The target is a single-stranded DNA-binding protein from Peptoniphilus.

Target sequence: MNKVFLNGNLCKEPELHYTTTGKAICQVSIAVRATEDRSDFILLKAWTKTAELLCQYCNKGDKITVEGRLTSEKYQKDGKDAYISYVTIDKLAFGFKPKGGNNEN

Starting nanobody, numbered sequentially rather than by an antibody scheme: QVQLQESGGGLEQAGDSLRLSCAASGLPLSTANAGWFRQAPGKEREFVAYILGVNGKTYYTNSVKGRFTISRDNAKNTVYLQMNSLKPEDTAVYYCARTYVDIYDDSDDYELYWGQGTQVTVSS

Backbone model:
Amino acid sequence: MNKVFLNGNLCKEPELHYTTTGKAICQVSIAVRATEDRSDFILLKAWTKTAELLCQYCNKGDKITVEGRLTSEKYQKDGKDAYISYVTIDKLAFGFKPKGGNNEN
Amino acid sequence: QVQLQESGGGLEQAGDSLRLSCAASGLPLSTANAGWFRQAPGKEREFVAYILGVNGKTYYTNSVKGRFTISRDNAKNTVYLQMNSLKPEDTAVYYCARTYVDIYDDSDDYELYWGQGTQVTVSS
């Protein structure tokens, strides 16, 4: 089983890119509170539907909830294997509008 | 059901301008995301520009930023690509594409619709 659930704030405006095969992709970090004075910054990657939904409905600083999986990719750094970890988003659990009683619109 | 019709392609000289149009039936542009891809001979199809239906945000591949502008007319259910300062490297078949995603649909469905393409040729 490989499951991650995160609730936190987007660190930047989500930007939409497309692969050569026409698949939407979005990478953005989420700030998740770890302690009273510290946040963890976790890289998210979204594909196709979730990438477009992120960019349609979410902005820098928005609080979102994600369900996903931890992904590790190998790449070359100075001729040697290196690894980057990120969360691949499977679902955006709360939709894409601000929620709760604090919605100012 | 969903049908996309590109038009406006042709032969141009380097430095000229051209406007592509993509009209759709069966899927309102105000609820769909739309854009353009292109494929040069012997190359893979590549992303050019996209516009999101909900918020109107636009995205461009780096090689066309500042030269191409994507826009839409929701009343005509049409998306446009204004191509200025054309280069021979812009020579390709240009495909209109649309995607539809629903914020409240929890399925994994992702529908991508393509037009038949229109040829743009830029001579030096």
């Amino acid at each position: 089983m490989n499951k991650v659930f995160l609730n936190g704030n987007l660190c930047k405006e989500p930007e939409l890119h497309y692969t050569t095969t026409g698949k939407a992709i979005c990478q953005v970090s989420i700030a998740v509170r770890a302690t009273e004075d510290r946040s963890d910054f976790i890289l998210l990657k979204a594909w196709t539907k979730t990438a477009e939904l992120l960019c349609q409905y979410c902005n820098k600083g928005d609080k979102i909830t994600v369900e996903g999986r931890l992904t590790s990719e190998k790449y070359q750094k100075d001729g040697k294997d290196a690894y980057i970890s990120y969360v691949t988003i499977d679902k955006l659990a709360f939709g894409f509008k601000p929620k709760g009683g604090n919605n100012e619109n | 059901q969903v049908q996309l019709q590109e038009s406006g392609g042709g032969l141009e000289q380097a430095g000229d301008s051209l406007r592509l149009s993509c009209a759709a039936s069966g899927l309102p542009l105000s609820t769909a995301n739309a854009g353009w891809f292109r494929q040069a001979p012997g190359k893979e199809r590549e992303f050019v520009a996209y516009i999101l239906g909900v918020n109107g945000k636009t995205y461009y591949t780096n090689s066309v930023k500042g030269r191409f502008t994507i826009s839409r007319d929701n009343a005509k259910n049409t998306v446009y690509l204004q191509m200025n300062s054309l280069k021979p490297e812009d020579t390709a078949v240009y495909y209109c594409a649309r995607t539809y995603v629903d914020i409240y649909d929890d399925s994994d469905d992702y529908e991508l619709y393509w037009g038949q393409g229109t040829q743009v040729t830029v001579s030096s």

All complexes described here are computer models, and every binding outcome is a prediction drawn from them rather than a measurement.

## Design 1: T99→S and V101→Y

In the binder's CDR3, T99 hydrogen-bonds to target E52, and V101 lies against target helix residues K49, E52 and L53. The design is predicted to bind better and becomes the parent sequence.

S99 keeps its bond. Y101 covers the same patch and adds hydrogen bonds to target E52 and Q56, while binder D109 gains a salt bridge with target K49. Tyrosine plausibly suits this partly polar surface, though either mutation could contribute.

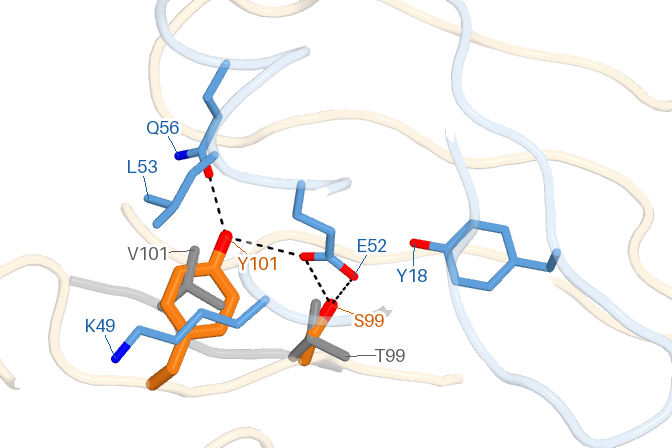
V101→Y and T99→S near target K49, E52, L53 and Q56, with old side chains gray, new ones orange and target residues blue. The close-ups each come from a single predicted structure, whose polar contacts are dashed; the text goes by what most predictions agree on, which may be fewer bonds.

## Design 2: L112→M

L112, late in CDR3, touches target G22. Computed binding goes up, and the mutation is kept.

M112 rests on target Y18 instead, perhaps because its flexible side chain can reach the ring. The gain comes even though binder Y101 loses its bond to target Q56.

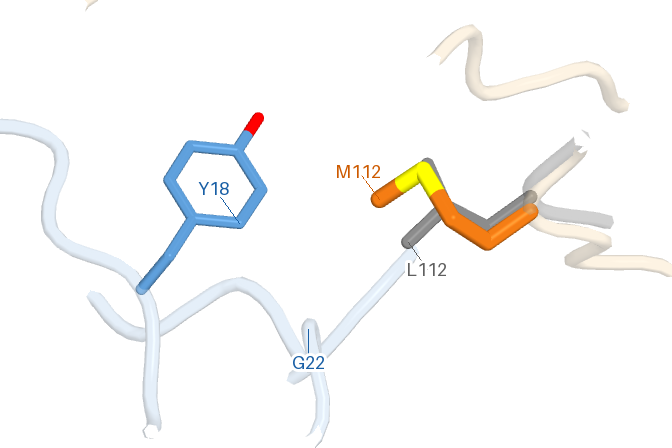
L112→M beside target Y18 and G22.

## Design 3: L52→I and S99→Y

CDR2 residue L52 sits against target C55 and Q56, and S99 bonds to target E52. This design comes out far behind in the prediction.

The model cannot place the binder reliably. Tyrosine may be too bulky at 99, or isoleucine's branching may fit poorly at 52.

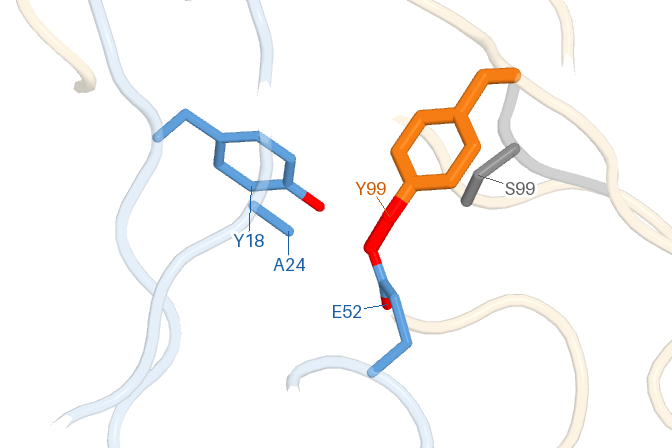
S99→Y near target Y18, A24 and E52.

## Design 4: N33→H and Y50→L

N33 in CDR1 hydrogen-bonds to target E52, while Y50 in CDR2 leans on target Y18. The pair is predicted to bind much worse.

No dependable complex emerges. Losing an aromatic partner for target Y18 and crowding target E52 with histidine are both possible causes.

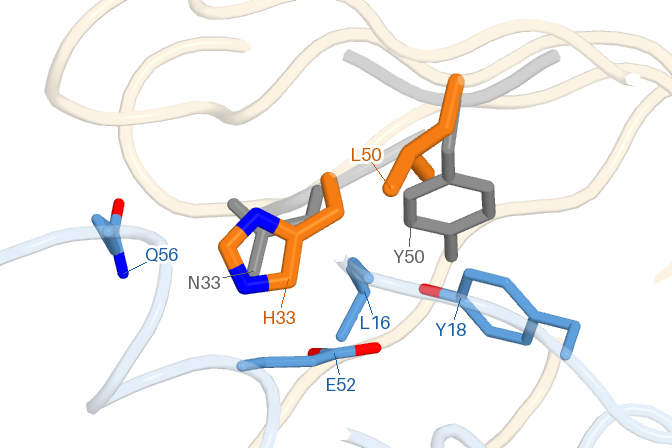
Y50→L and N33→H near target L16, Y18, E52 and Q56.

## Design 5: Y100→K

Y100 in CDR3 has no consistent contact with the target. Computed binding drops sharply.

The binding mode becomes uncertain, and no lost contact explains why. The ring may support the loop's shape, or a positive charge may be unwelcome here.

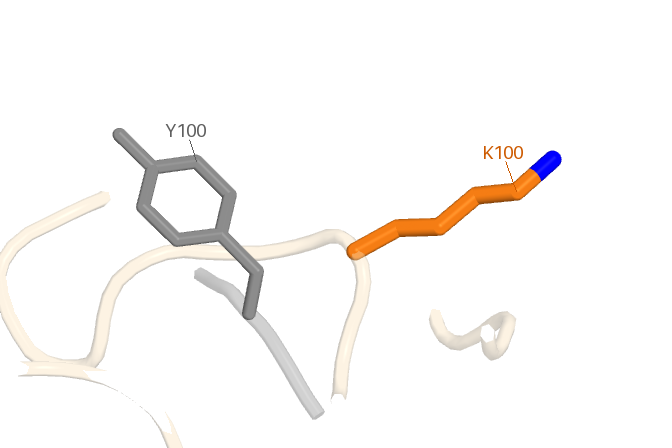
Y100→K, with no target residue close enough to be drawn.

## Design 6: L52→I and S99→N

Binder L52 contacts target C55 and Q56, and S99 bonds to target E52. The design is predicted to bind far worse.

Again there is no convincing placement. Isoleucine is shared with design 3, but both designs also enlarge residue 99, so the cause remains open.

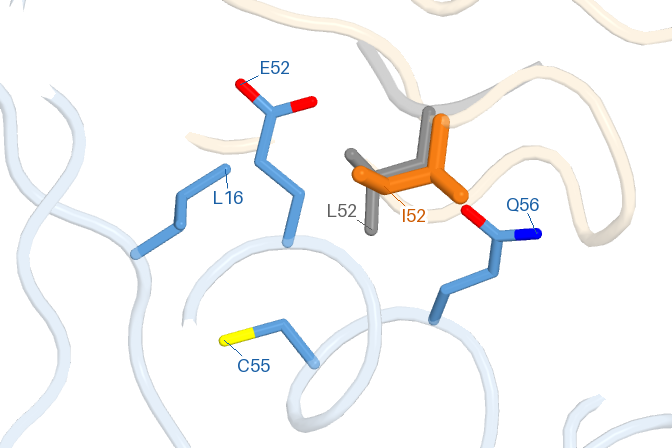
L52→I near target L16, E52, C55 and Q56.

## Design 7: S99→N and Y101→D

Both original residues hydrogen-bond to target E52, and Y101 also covers target K49 and L53. In the prediction, this pair falls far behind.

The model finds no settled arrangement. Aspartate removes the ring and would put negative charge beside target E52, a likely penalty, although N99 may contribute.

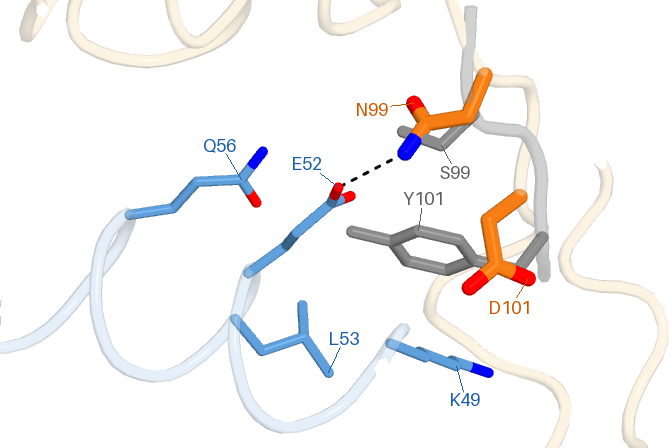
Y101→D and S99→N near target K49, E52, L53 and Q56.

## Design 8: N55→S and Y59→V

In CDR2, N55 touches target Q56 and bonds to its backbone, while Y59 spans target E15 and L16. Computed binding goes down steeply.

S55 still bonds to target Q56, but V59 reaches only target L16, and binder I103 leaves target Y57. The smaller footprint at 59 is a reasonable suspect.

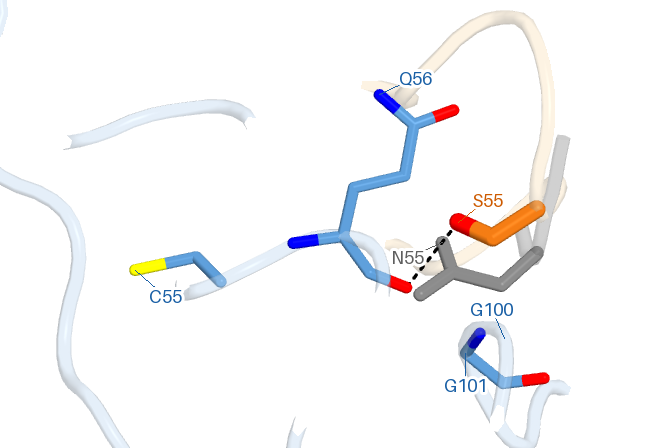
N55→S beside target C55 and Q56.

## Design 9: V54→A and Y101→V

V54 in CDR2 touches target Q56, and Y101 lies along the target helix, bonded to E52. The design is predicted to bind worse.

Both smaller residues keep their packing partners, but the bond from 101 disappears, as does the salt bridge between binder D109 and target K49. This fits a useful role for Y101, without separating it from position 54.

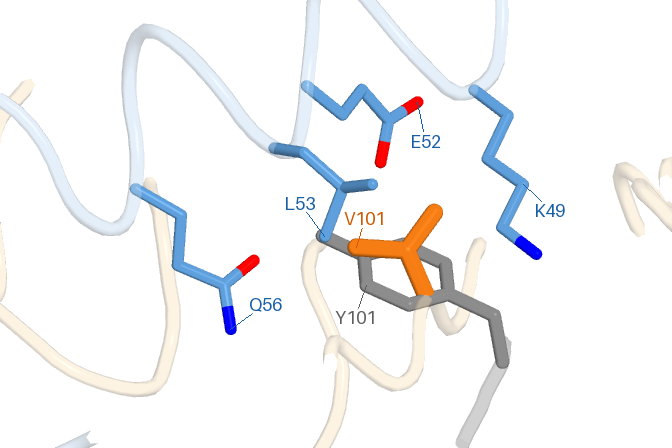
Y101→V near target K49, E52, L53 and Q56, with the old binder laid onto the new pose.

## Design 10: N33→T and Y50→F

Binder N33 bonds to target E52, and Y50 contacts target Y18. The design comes out behind in the prediction.

T33 bonds to target E52 and Q56, and F50 still meets target Y18. The contacts offer no explanation for the decline.

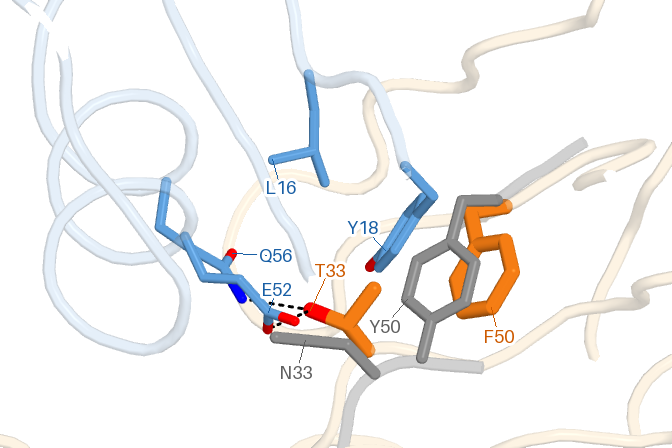
N33→T and Y50→F near target L16, Y18, E52 and Q56.

## Design 11: P28→T and D105→S

P28 in CDR1 makes no lasting target contact, and D105 in CDR3 bonds through its backbone to target K49. Computed binding goes up, so both mutations enter the parent sequence.

S105 preserves that bond, which needs no acidic side chain, and T28 stays out of contact. Binder Y100 now touches target E104, while I103 leaves target Y57. A shift in the loops may explain the gain, but neither mutation is tested alone.

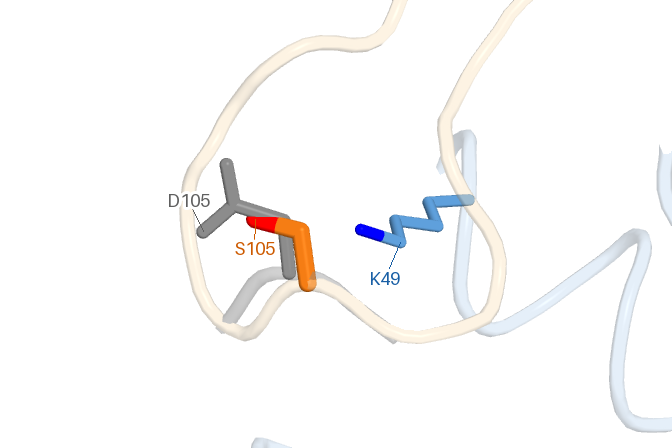
D105→S beside target K49.

## Design 12: G26→T and Y101→F

G26 in CDR1 has no regular target partner, whereas Y101 packs against the target helix and bonds to E52. The design is predicted to bind much worse.

F101 keeps the packing but lacks the hydroxyl for that bond. Binder Y100 and Y104 also lose contacts with the target's C-terminal tail. The hydroxyl probably matters, but the valine of design 9 lacks it too and accompanies a smaller drop, so replacing the flexible G26 may add to the cost.

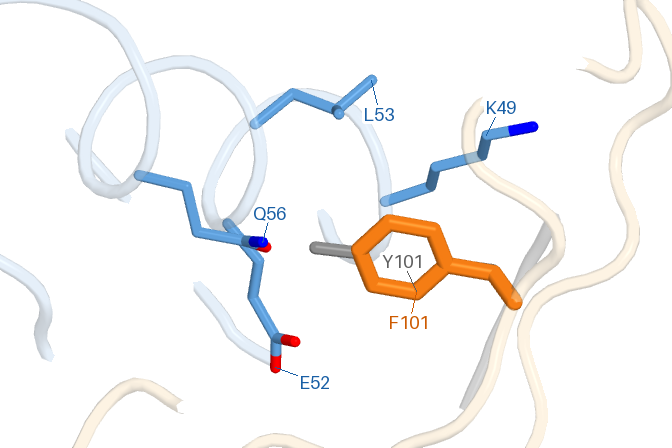
Y101→F near target K49, E52, L53 and Q56.

## Design 13: Y110→F

Y110 in CDR3 lies against target T48, K49 and E52, and hydrogen-bonds to E52 and the backbone of target G22. Computed binding goes down.

F110 retains the packing and loses those bonds. Since only the hydroxyl is removed, its bonding probably matters more than the new bonds made by binder K57 and Y101.

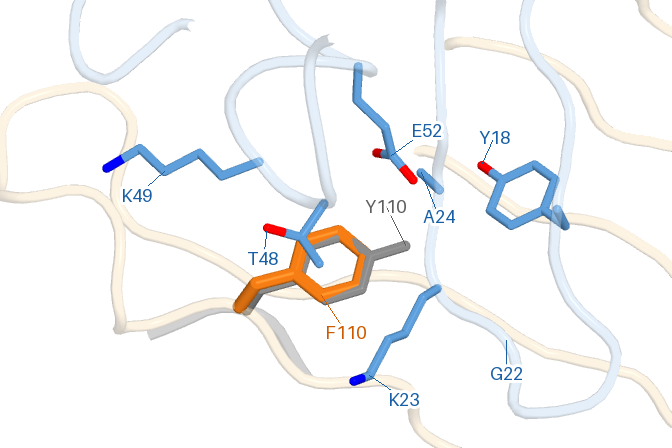
Y110→F near target G22, T48, K49 and E52.

## Design 14: V54→L and N55→S

Both original CDR2 residues touch target Q56, and N55 bonds to the backbone of target C55 and Q56. The pair comes out ahead in the prediction and is carried forward.

L54 extends to target Y57, and S55 bonds to target Q56 through both backbone and side chain. Binder L52 gains target L16, and K57 bonds to the backbone of target C55 and C58. CDR2 seems to fit the helix end more closely. Serine's presence here also points toward Y59→V as the problem in design 8.

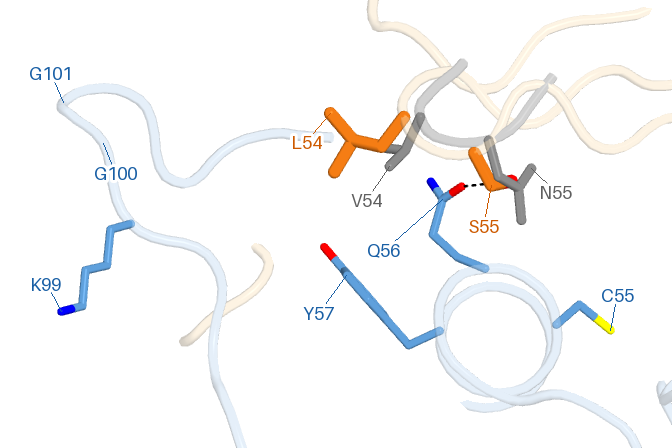
V54→L and N55→S beside target C55, Q56 and Y57.

## Design 15: Y100→K and Y104→D

Binder Y100 now packs against and bonds to target E104, while Y104 touches target N103 and bonds to the backbone of target P98. The design is predicted to bind far worse.

Neither replacement holds a consistent contact, even though lysine could in principle pair with target E104. Design 5 suggests that K100 is enough to cause the drop.

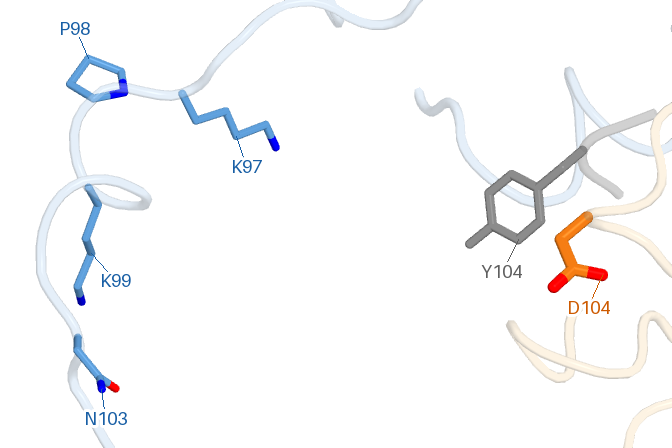
Y104→D near target K97, P98, K99 and N103.

## Design 16: L29→V and Y100→K

L29 in CDR1 has no stable target contact, and Y100 engages target E104. Computed binding falls a long way.

Neither new residue engages the target, and binder N33 and L52 lose contacts, although Y50 gains some. The recurring pattern implicates K100 and leaves the effect of V29 unknown.

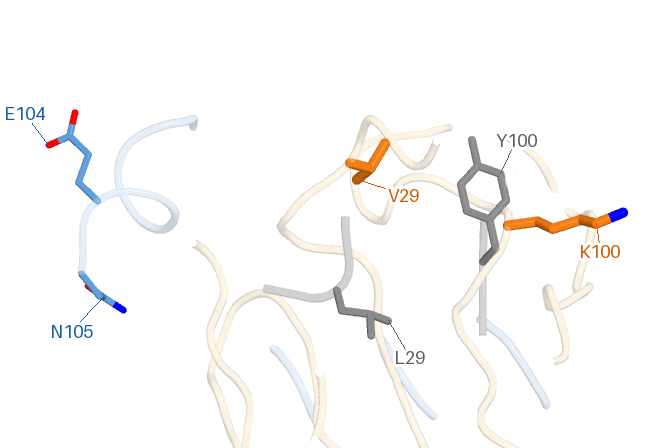
Y100→K and L29→V, with target E104 and N105.

## Design 17: A34→M and Y104→D

A34 in CDR1 makes no persistent target contact, while Y104 meets target P98 and N103. Predicted binding is essentially unchanged, and the parent sequence stays.

M34 remains out of contact, D104 only grazes target N103, and binder N33 and S99 switch from target N105 to N102. Unless M34 compensates, Y104 appears dispensable, which again implicates K100 in design 15.

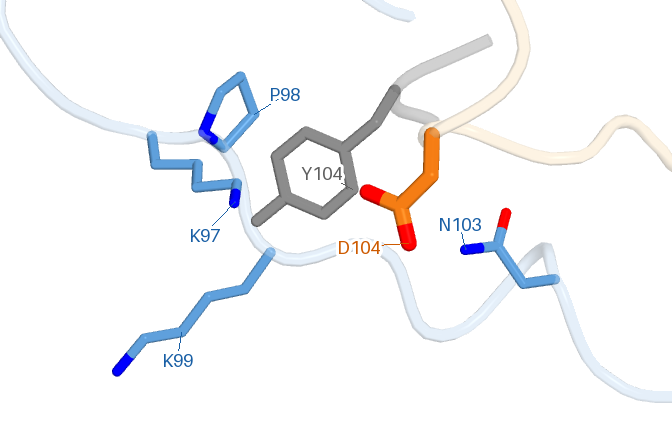
Y104→D near target K97, P98, K99 and N103.

## What the predictions favor

The best sequence is design 14, which carries P28→T, V54→L, N55→S, T99→S, V101→Y, D105→S and L112→M. It is predicted to bind far better than the starting nanobody, with a confidently modeled interface.

Final sequence: QVQLQESGGGLEQAGDSLRLSCAASGLTLSTANAGWFRQAPGKEREFVAYILGLSGKTYYTNSVKGRFTISRDNAKNTVYLQMNSLKPEDTAVYYCARSYYDIYSDSDDYEMYWGQGTQVTVSS

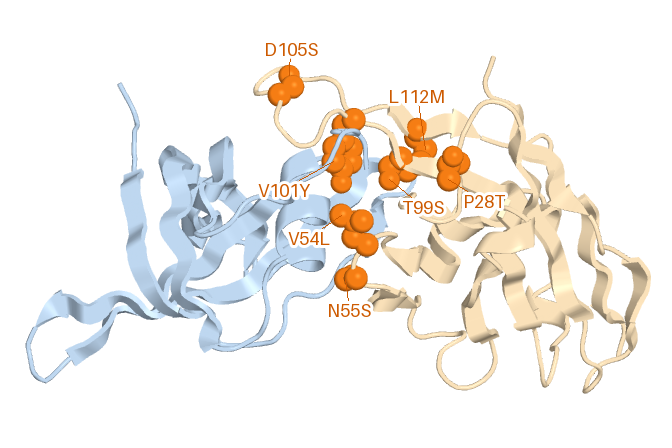
The whole final complex, with the target pale blue, the binder pale orange and side chains that differ from the start as orange spheres.

On the target helix, the predictions favor neutral hydrogen-bond donors around E52: binder N33, a small S99, and tyrosines at 101 and 110 that also supply packing. Target K49 takes backbone hydrogen bonds and a salt bridge from binder D109.

At the helix end, target C55, Q56 and Y57 suit leucines at binder 52 and 54 beside a small polar S55. Nearby, binder K57 pairs with target E13, and Y59 covers target E15 and L16. Target Y18 gathers aromatic and hydrophobic partners in binder F37, F47, Y50 and M112. Contacts with the target's tail shift between models and deserve less trust.

The clearest mutations to avoid are Y100→K and Y110→F, each predicted to weaken binding on its own. With less certainty, because they come from paired mutations, the predictions also favor keeping N33, Y50, L52, Y59 and Y101, and avoiding larger side chains at 99 or negative charge next to target E52.